The target is DNA primase from Betaproteobacteria, possibly a single domain of it.

Target sequence: MNAIAEIKKMWQIFSVEPSSVLELRAIWPKGHAGAKRTQFHHFRVHEFKDVKACQASFEEMALALNATGYNIYIVMNPINREFAGSCASDADIRVRQLLLIDIDRKGDTSVPASQMELNAAHLLSSEVRAFLETQNWQTPFEVMSGNGYHLYYPLSNLPCTDKTKNVIQCTLKNLASRFDNAVVAIDTVVYNASRITKVPGTIARKGVESQDRPYRMAVVL

Starting minibinder: NDDDELFRAALDGDTEDFARYLALIIANHRRAARRSGASDDDPFLEFVRAVLRMYRAIQRDRRR

The two are predicted to dock like this:
Amino acid sequence: MNAIAEIKKMWQIFSVEPSSVLELRAIWPKGHAGAKRTQFHHFRVHEFKDVKACQASFEEMALALNATGYNIYIVMNPINREFAGSCASDADIRVRQLLLIDIDRKGDTSVPASQMELNAAHLLSSEVRAFLETQNWQTPFEVMSGNGYHLYYPLSNLPCTDKTKNVIQCTLKNLASRFDNAVVAIDTVVYNASRITKVPGTIARKGVESQDRPYRMAVVL
Amino acid sequence: NDDDELFRAALDGDTEDFARYLALIIANHRRAARRSGASDDDPFLEFVRAVLRMYRAIQRDRRR
Repeated sequence: MNAIAEIKKMWQIFSVEPSSVLELRAIWPKGHAGAKRTQFHHFRVHEFKDVKACQASFEEMALALNATGYNIYIVMNPINREFAGSCASDADIRVRQLLLIDIDRKGDTSVPASQMELNAAHLLSSEVRAFLETQNWQTPFEVMSGNGYHLYYPLSNLPCTDKTKNVIQCTLKNLASRFDNAVVAIDTVVYNASRITKVPGTIARKGVESQDRPYRMAVVL
Repeated sequence: NDDDELFRAALDGDTEDFARYLALIIANHRRAARRSGASDDDPFLEFVRAVLRMYRAIQRDRRR
């Protein structure tokens, strides 16, 4: 698996425009030695020659920090051009571009998912996708996130209002109620506008890996 | 206010409260659009309608 080739695929999911501000968040894995502070890095397309140069700078930093042991995330919705802080909050988000359905194991999250847990997450992801297709929802982007599965459904640049947030939260809760099982569940707390999500092409690290519970690179499917 | 109360009830898992909340959202949005002279056919309403349809399909499955 080529990490650079894989990370480039994420730009089909997280659209970048000339006015975009990207936030890379690097988080030290829980339980790893030498606990390091969370890093926040911003890439303002306007400060680069073009969008591709901005994306390349993000890609390079993401892979470099991941290689030193950090888990790498991106703020999944567009940040306001005027943002000048260190950590984007919900108030700093311009529009809701994506609905994230995050499927994870119910078991021990202090270690990587087992292959059985990952297979169960994939099956649940397929069930959710098939059901929503029968309800005329468009085809989502799908990512194996390292320890689970993500579905990203494009939204039509919905406003960052409490009503949009509430409808998204209710959507996740109702899907969880219908599809959760003994092994895996839909995460019902990932409804906020400034939600970070895993950068494909980076290795997801959690606790100590083992033969059935390896660290895995997140991949776009 | 009434929106917040119904939203909290919908979160607590009462299936009829969720449908009522979505219907209230749609009605209020249409009312605001009519007052301003704007179209009531916009992306937010499209999304809420899609969610309501999804929810009703889930309800039908549970009644079987």

All structures here are modeled, and the binding outcomes are predictions drawn from them, not measurements.

## Mutant 1

Phe44→Trp + Arg62→Asn is flagged as probably neutral for predicted affinity. In the binder's third helix, Phe44 rests against target Lys163 and Thr164, whereas the larger Trp lies against Pro159 and hydrogen-bonds to Thr164. The short Asn62 loses arginine's hydrogen bond to target Ser177. Gains and losses may cancel, and the starting design stays.

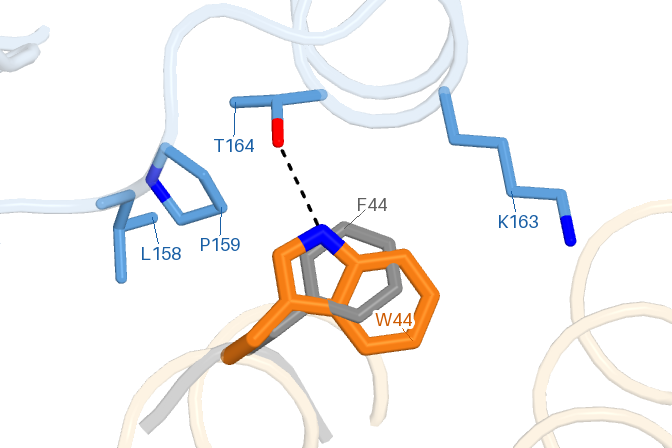
Phe44→Trp near Pro159, Lys163 and Thr164, with the old side chain gray, the new one orange and target residues blue. The close-ups each come from a single predicted structure, whose polar contacts are dashed; the description keeps to bonds found in a majority of the models.

## Mutant 2

Predicted affinity following Pro43→Phe + Ala50→Val turns out far lower. These third-helix positions keep their target partners, Ser156 and Trp137 respectively, so the contacts do not explain the drop. Losing proline's rigidity or crowding the tryptophan could contribute.

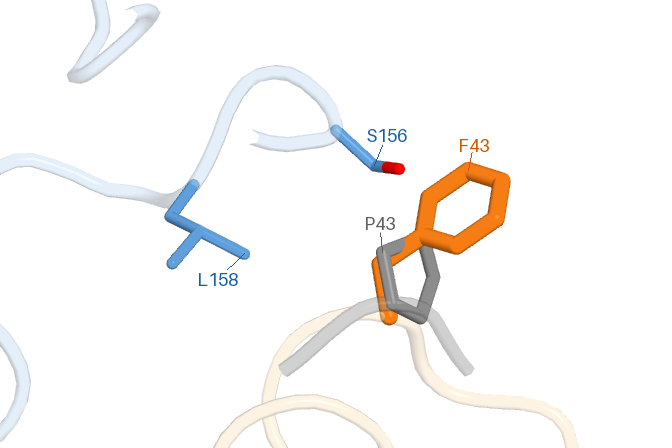
Pro43→Phe beside target Ser156 and Leu158.

## Mutant 3

With Leu11→Val + Met54→Phe, the binder is expected to underperform the starting design. In the first helix, Val11 keeps a backbone hydrogen bond to target Lys173 but no longer reaches Gln169. In the third, Met54 sits among target Phe131, Leu132, Trp137, Thr171 and Leu175. Phe keeps these and adds Gln135, which binder Ala57 loses. A rigid ring may fit less comfortably than flexible methionine, though either change could be responsible.

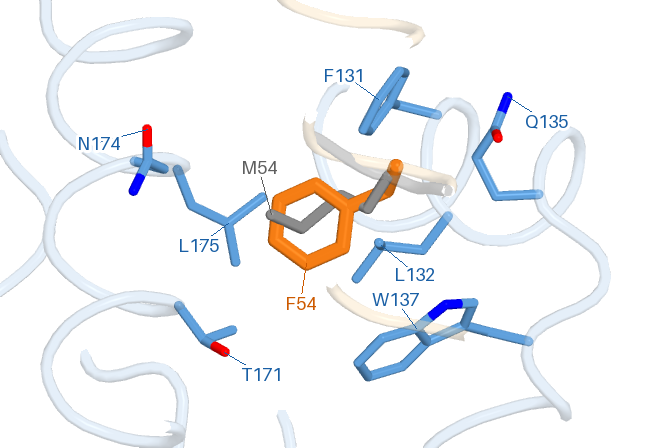
Met54→Phe among target Phe131, Leu132, Gln135, Trp137, Thr171 and Leu175.

## Mutant 4

The Phe7→Tyr + Phe47→Leu mutant looks like a step backward in predicted binding. In the first helix, Tyr7 preserves the packing on target Asn166 and Cys170 and adds hydrogen bonds to Asn166 and Gln169. In the third, Phe47 spans a hydrophobic patch of target Leu155, Leu158, Val167 and Ile168. The smaller Leu loses Leu155 and Ile168, making poorer filling of this patch the likelier cost.

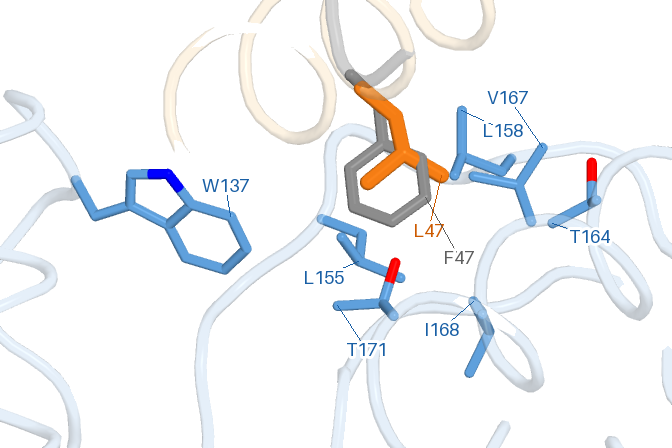
Phe47→Leu against target Leu155, Leu158, Val167 and Ile168.

## Mutant 5

Asp17→Ala + Ala19→Glu is flagged for a predicted affinity gain. Neither second-helix position holds a steady contact with the target, before or after, so contacts offer no explanation. Alanine favors helices more than aspartate does, and the benefit may lie within the binder's own fold. Both changes are carried forward in the best design so far.

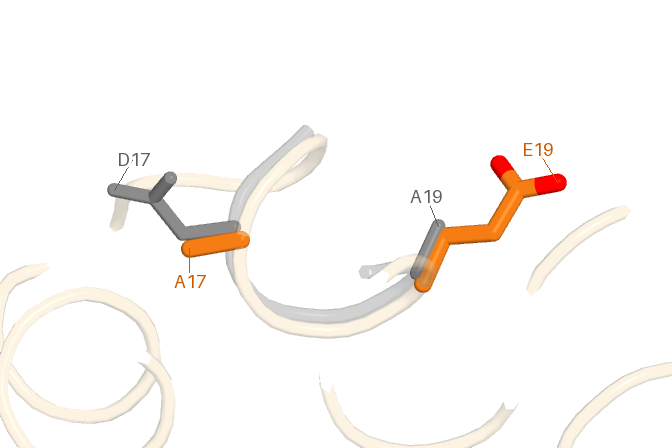
Asp17→Ala + Ala19→Glu, with no target residue close enough to be drawn.

## Mutant 6

Predicted affinity following Phe47→Tyr + Arg53→Lys is essentially unchanged. Tyr47 covers the same hydrophobic patch as Phe and donates or accepts a hydrogen bond with target Thr171. Lys53, like the arginine it replaces in the third helix, only grazes target Gln135. The patch seems to accept either ring, but neither change is kept.

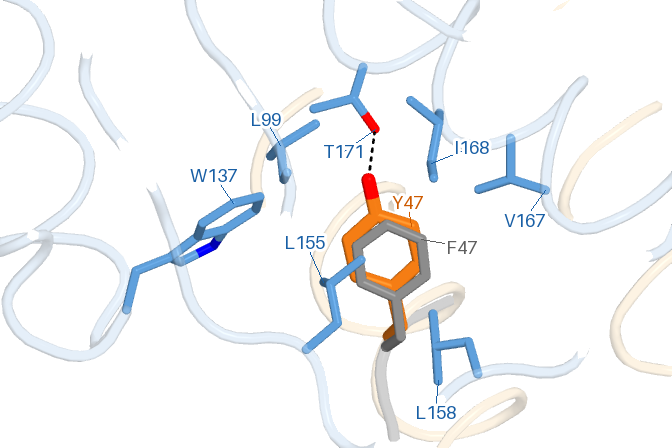
Phe47→Tyr with target Leu155, Leu158, Val167, Ile168 and Thr171.

## Mutant 7

Carrying Phe44→Tyr + Phe47→Glu + Met54→Gln + Asp61→Glu, the binder is expected to fall far behind the best design so far. The complex cannot be modeled reliably, so the new contacts are unknown. Phe47 and Met54 occupy hydrophobic sites, where burying a charge or an amide would be costly. They are likelier causes than the conservative changes at 44 and 61.

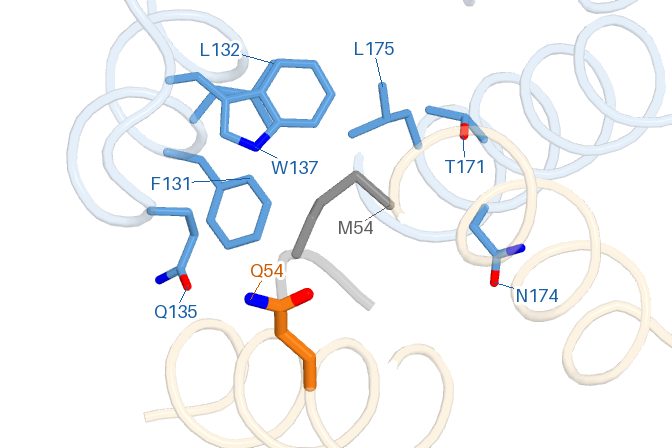
Met54→Gln laid onto the earlier design's pose, near target Phe131, Leu132, Trp137 and Leu175.

## Mutant 8

The Phe7→Gln + Phe18→Lys + Phe47→Tyr + Arg62→Phe mutant looks like a major setback for predicted binding. Gln7 and, in the second helix, Lys18 hydrogen-bond to target Asn166 and Asn174 respectively, but both give up their packing on Cys170. Phe62 loses the bond to target Ser177. Since Tyr47 repeats the contacts it makes in the neutral mutant 6, suspicion falls mainly on the rings lost around Cys170.

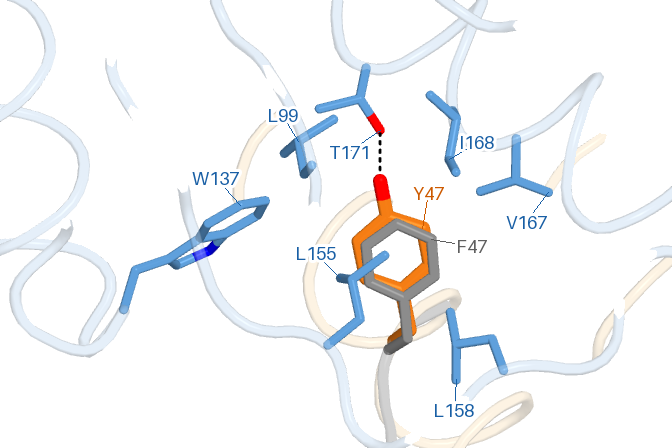
Phe47→Tyr near target Leu155, Leu158, Val167, Ile168 and Thr171.

## Mutant 9

Leu11→Ile + Leu22→Glu + Phe47→Met + Val48→Ile is flagged for a large predicted affinity loss. Ile11 loses target Gln169 and Lys173, Glu22 in the second helix gives up leucine's contact with Val167, and Met47 no longer reaches Ile168. Ile48 sits more firmly against target Val167, apparently too little to offset the packing lost across all three helices.

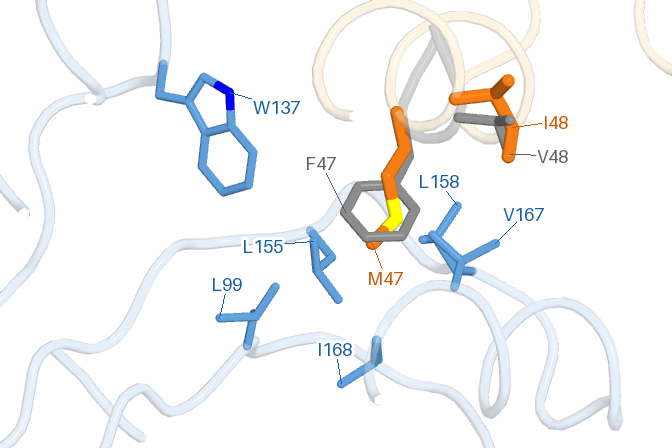
Phe47→Met + Val48→Ile near target Leu155, Leu158, Val167 and Ile168.

## Mutant 10

Predicted affinity following Phe18→Thr + Leu22→Asn comes out much lower. Phe18 lies against target Cys170 and Asn174, but the small Thr merely brushes Asn174, and Asn22 loses Val167. Short polar side chains probably leave this face of the second helix underpacked, and may also weaken the binder's core.

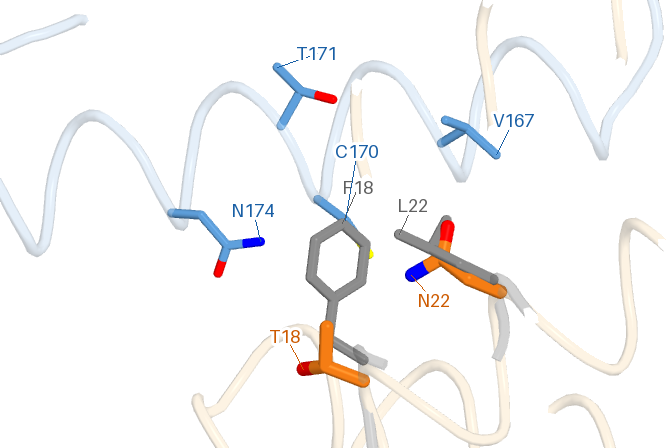
Phe18→Thr + Leu22→Asn opposite target Val167, Cys170 and Asn174.

## Mutant 11

As long as Phe7→Asn + Phe44→His is included, the binder is predicted to trail the best design so far by a wide margin. Asn7 hydrogen-bonds to target Asn166 but loses Cys170, while His44 hydrogen-bonds to Thr164 but loses Lys163. As in mutant 8, new polar bonds seem a poor exchange for phenylalanine's broad nonpolar surface.

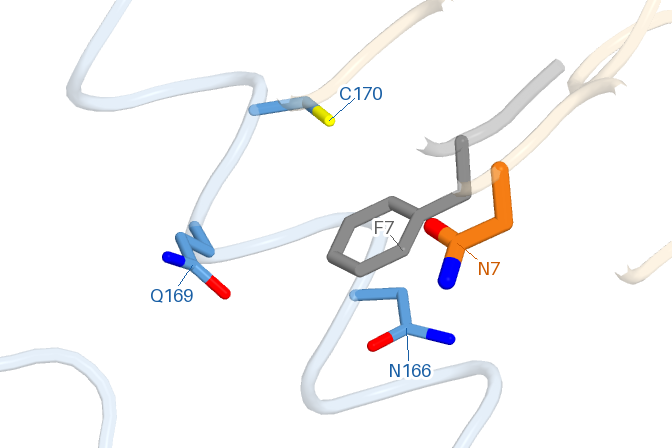
Phe7→Asn beside target Asn166, Gln169 and Cys170.

## Mutant 12

In the model, the Phe18→His + Tyr21→Arg mutant looks like a long step backward. His18 still touches target Cys170 and hydrogen-bonds to Asn174. One helical turn along, Tyr21 both packs against and hydrogen-bonds to target Asn166, which Arg scarcely contacts. That loss, the greater polarity at 18, or both may account for the result.

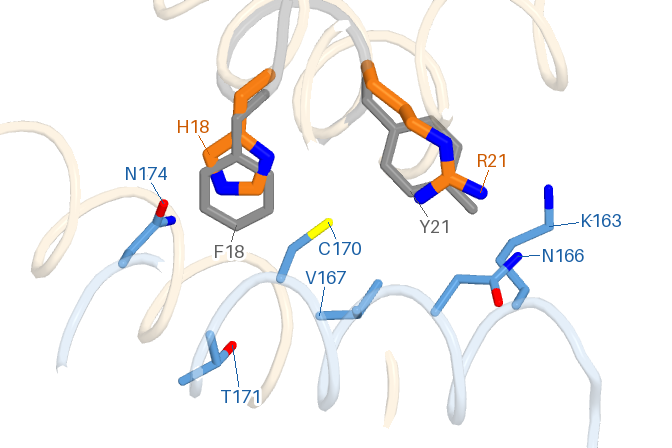
Phe18→His + Tyr21→Arg near target Asn166, Val167, Cys170 and Asn174.

## Mutant 13

Ile25→Phe + Phe47→Gln is flagged for a steep loss of predicted affinity. In the second helix, Phe25 presses against target Lys163 and Val167, which Ile only skims. Gln47 keeps Leu155 and hydrogen-bonds to the target backbone at Ser156, abandoning Leu158, Val167 and Ile168. Binder Pro43 and Phe44 also lose their former partners. Vacating the hydrophobic patch is the likelier cause, though Phe25 may add crowding.

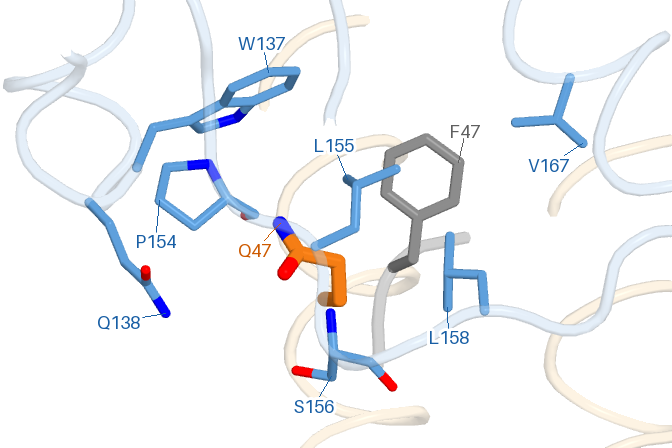
Phe47→Gln near target Leu155, Ser156, Leu158 and Val167.

## Mutant 14

Predicted affinity following Phe47→Asn + Tyr55→Arg + Ala57→Phe + Ile58→Thr turns out far lower. No trustworthy pose emerges, leaving only the old contacts to reason from. Besides Phe47, this mutant replaces Tyr55 against target Asn174, Ala57 against Phe131 and Gln135, and Ile58 against Phe131, Asn174 and Arg178. So much of the third helix's binding face is altered that no single change can be blamed.

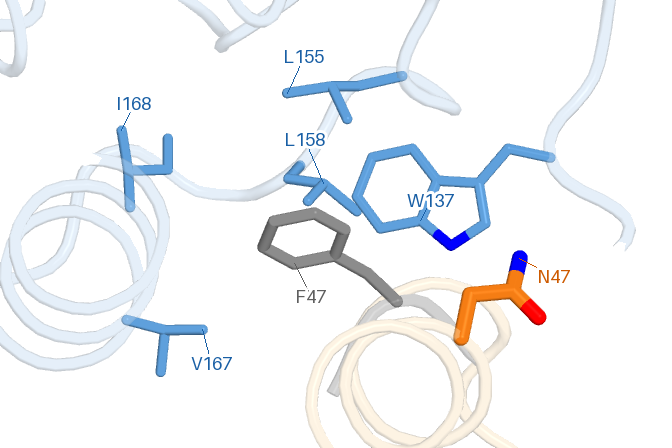
Phe47→Asn laid onto the earlier design's pose, near target Leu155, Leu158, Val167 and Ile168.

## Mutant 15

With Asp3→Thr + Phe7→Tyr + Leu11→Ala + Ile25→Leu, the binder is expected to track the best design so far closely. Tyr7 keeps the ring contacts and hydrogen-bonds to target Gln169, and Leu25 settles against Lys163. Meanwhile Thr3, in the first helix, loses aspartate's salt bridge to Lys163, and Ala11 retains only its backbone bond to Lys173. These effects may balance, and the changes are not kept.

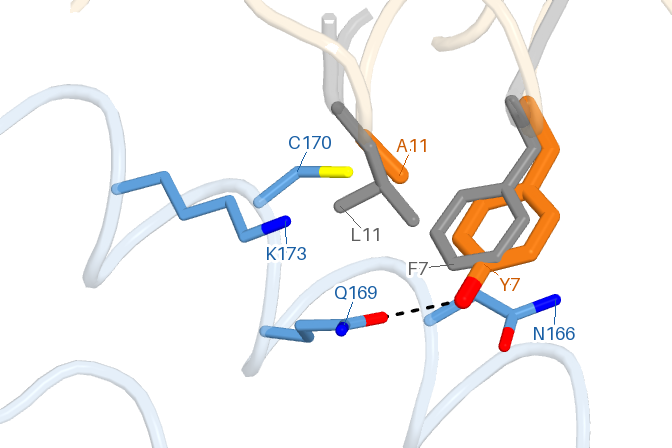
Phe7→Tyr + Leu11→Ala near target Asn166, Gln169, Cys170 and Lys173.

## Mutant 16

The Asp3→Gln + Phe7→Tyr + Ile25→Leu + Asn28→Glu mutant looks like an improvement in predicted binding. Gln3 gives up the salt bridge to target Lys163, but Glu28 forms one from the second helix, where Asn had no steady contact. Leu25 packs against the same lysine, and Tyr7 hydrogen-bonds to target Asn166 and Gln169 while still covering Cys170. Mutant 15 shares Tyr7 and Leu25, so the new salt bridge and the retained Leu11 plausibly make the difference, although neither is isolated. All four changes are kept.

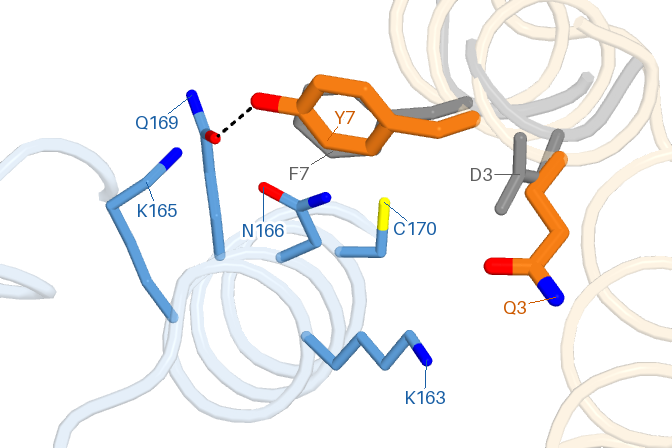
Phe7→Tyr + Asp3→Gln near target Lys163, Asn166, Gln169 and Cys170.

## The final design

The best design overall combines mutants 5 and 16. It has a confidently modeled interface and is predicted to bind far better than the starting design.

Final sequence: NDQDELYRAALDGDTEAFERYLALLIAEHRRAARRSGASDDDPFLEFVRAVLRMYRAIQRDRRR

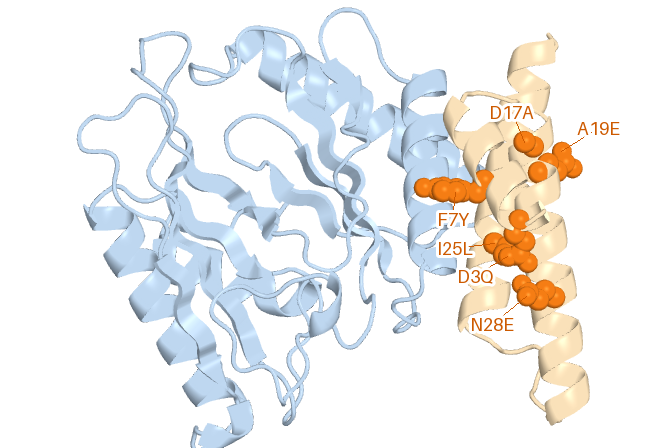
The whole final complex, with the target pale blue, the binder pale orange and side chains that differ from the start as orange spheres.

## What this target wants

The predictions favor a hydrophobic face on the binder's third helix. Position 47 suits Phe or Tyr, whose ring spans target Leu155, Leu158, Val167 and Ile168; every mutant with a nonaromatic residue there fares worse, though always alongside other changes. Met54 suits the pocket around target Phe131 and Trp137, with Ala50, Val51, Ala57 and Ile58 packing nearby.

On the first two helices, the models favor aromatic rings at 7, 18 and 21 against target Asn166 and Cys170, supported by leucines at 11 and 22. Polar groups appear most useful when packing is preserved, as with the Tyr7 hydroxyl, or Glu28 pairing with target Lys163 beside Leu25. Positions away from the interface, such as 17 and 19, can also matter.

The predictions disfavor trading these packed side chains for charged or small polar ones, even when a hydrogen bond is gained. Extra bulk at 43, 50 or 54 also calls for caution.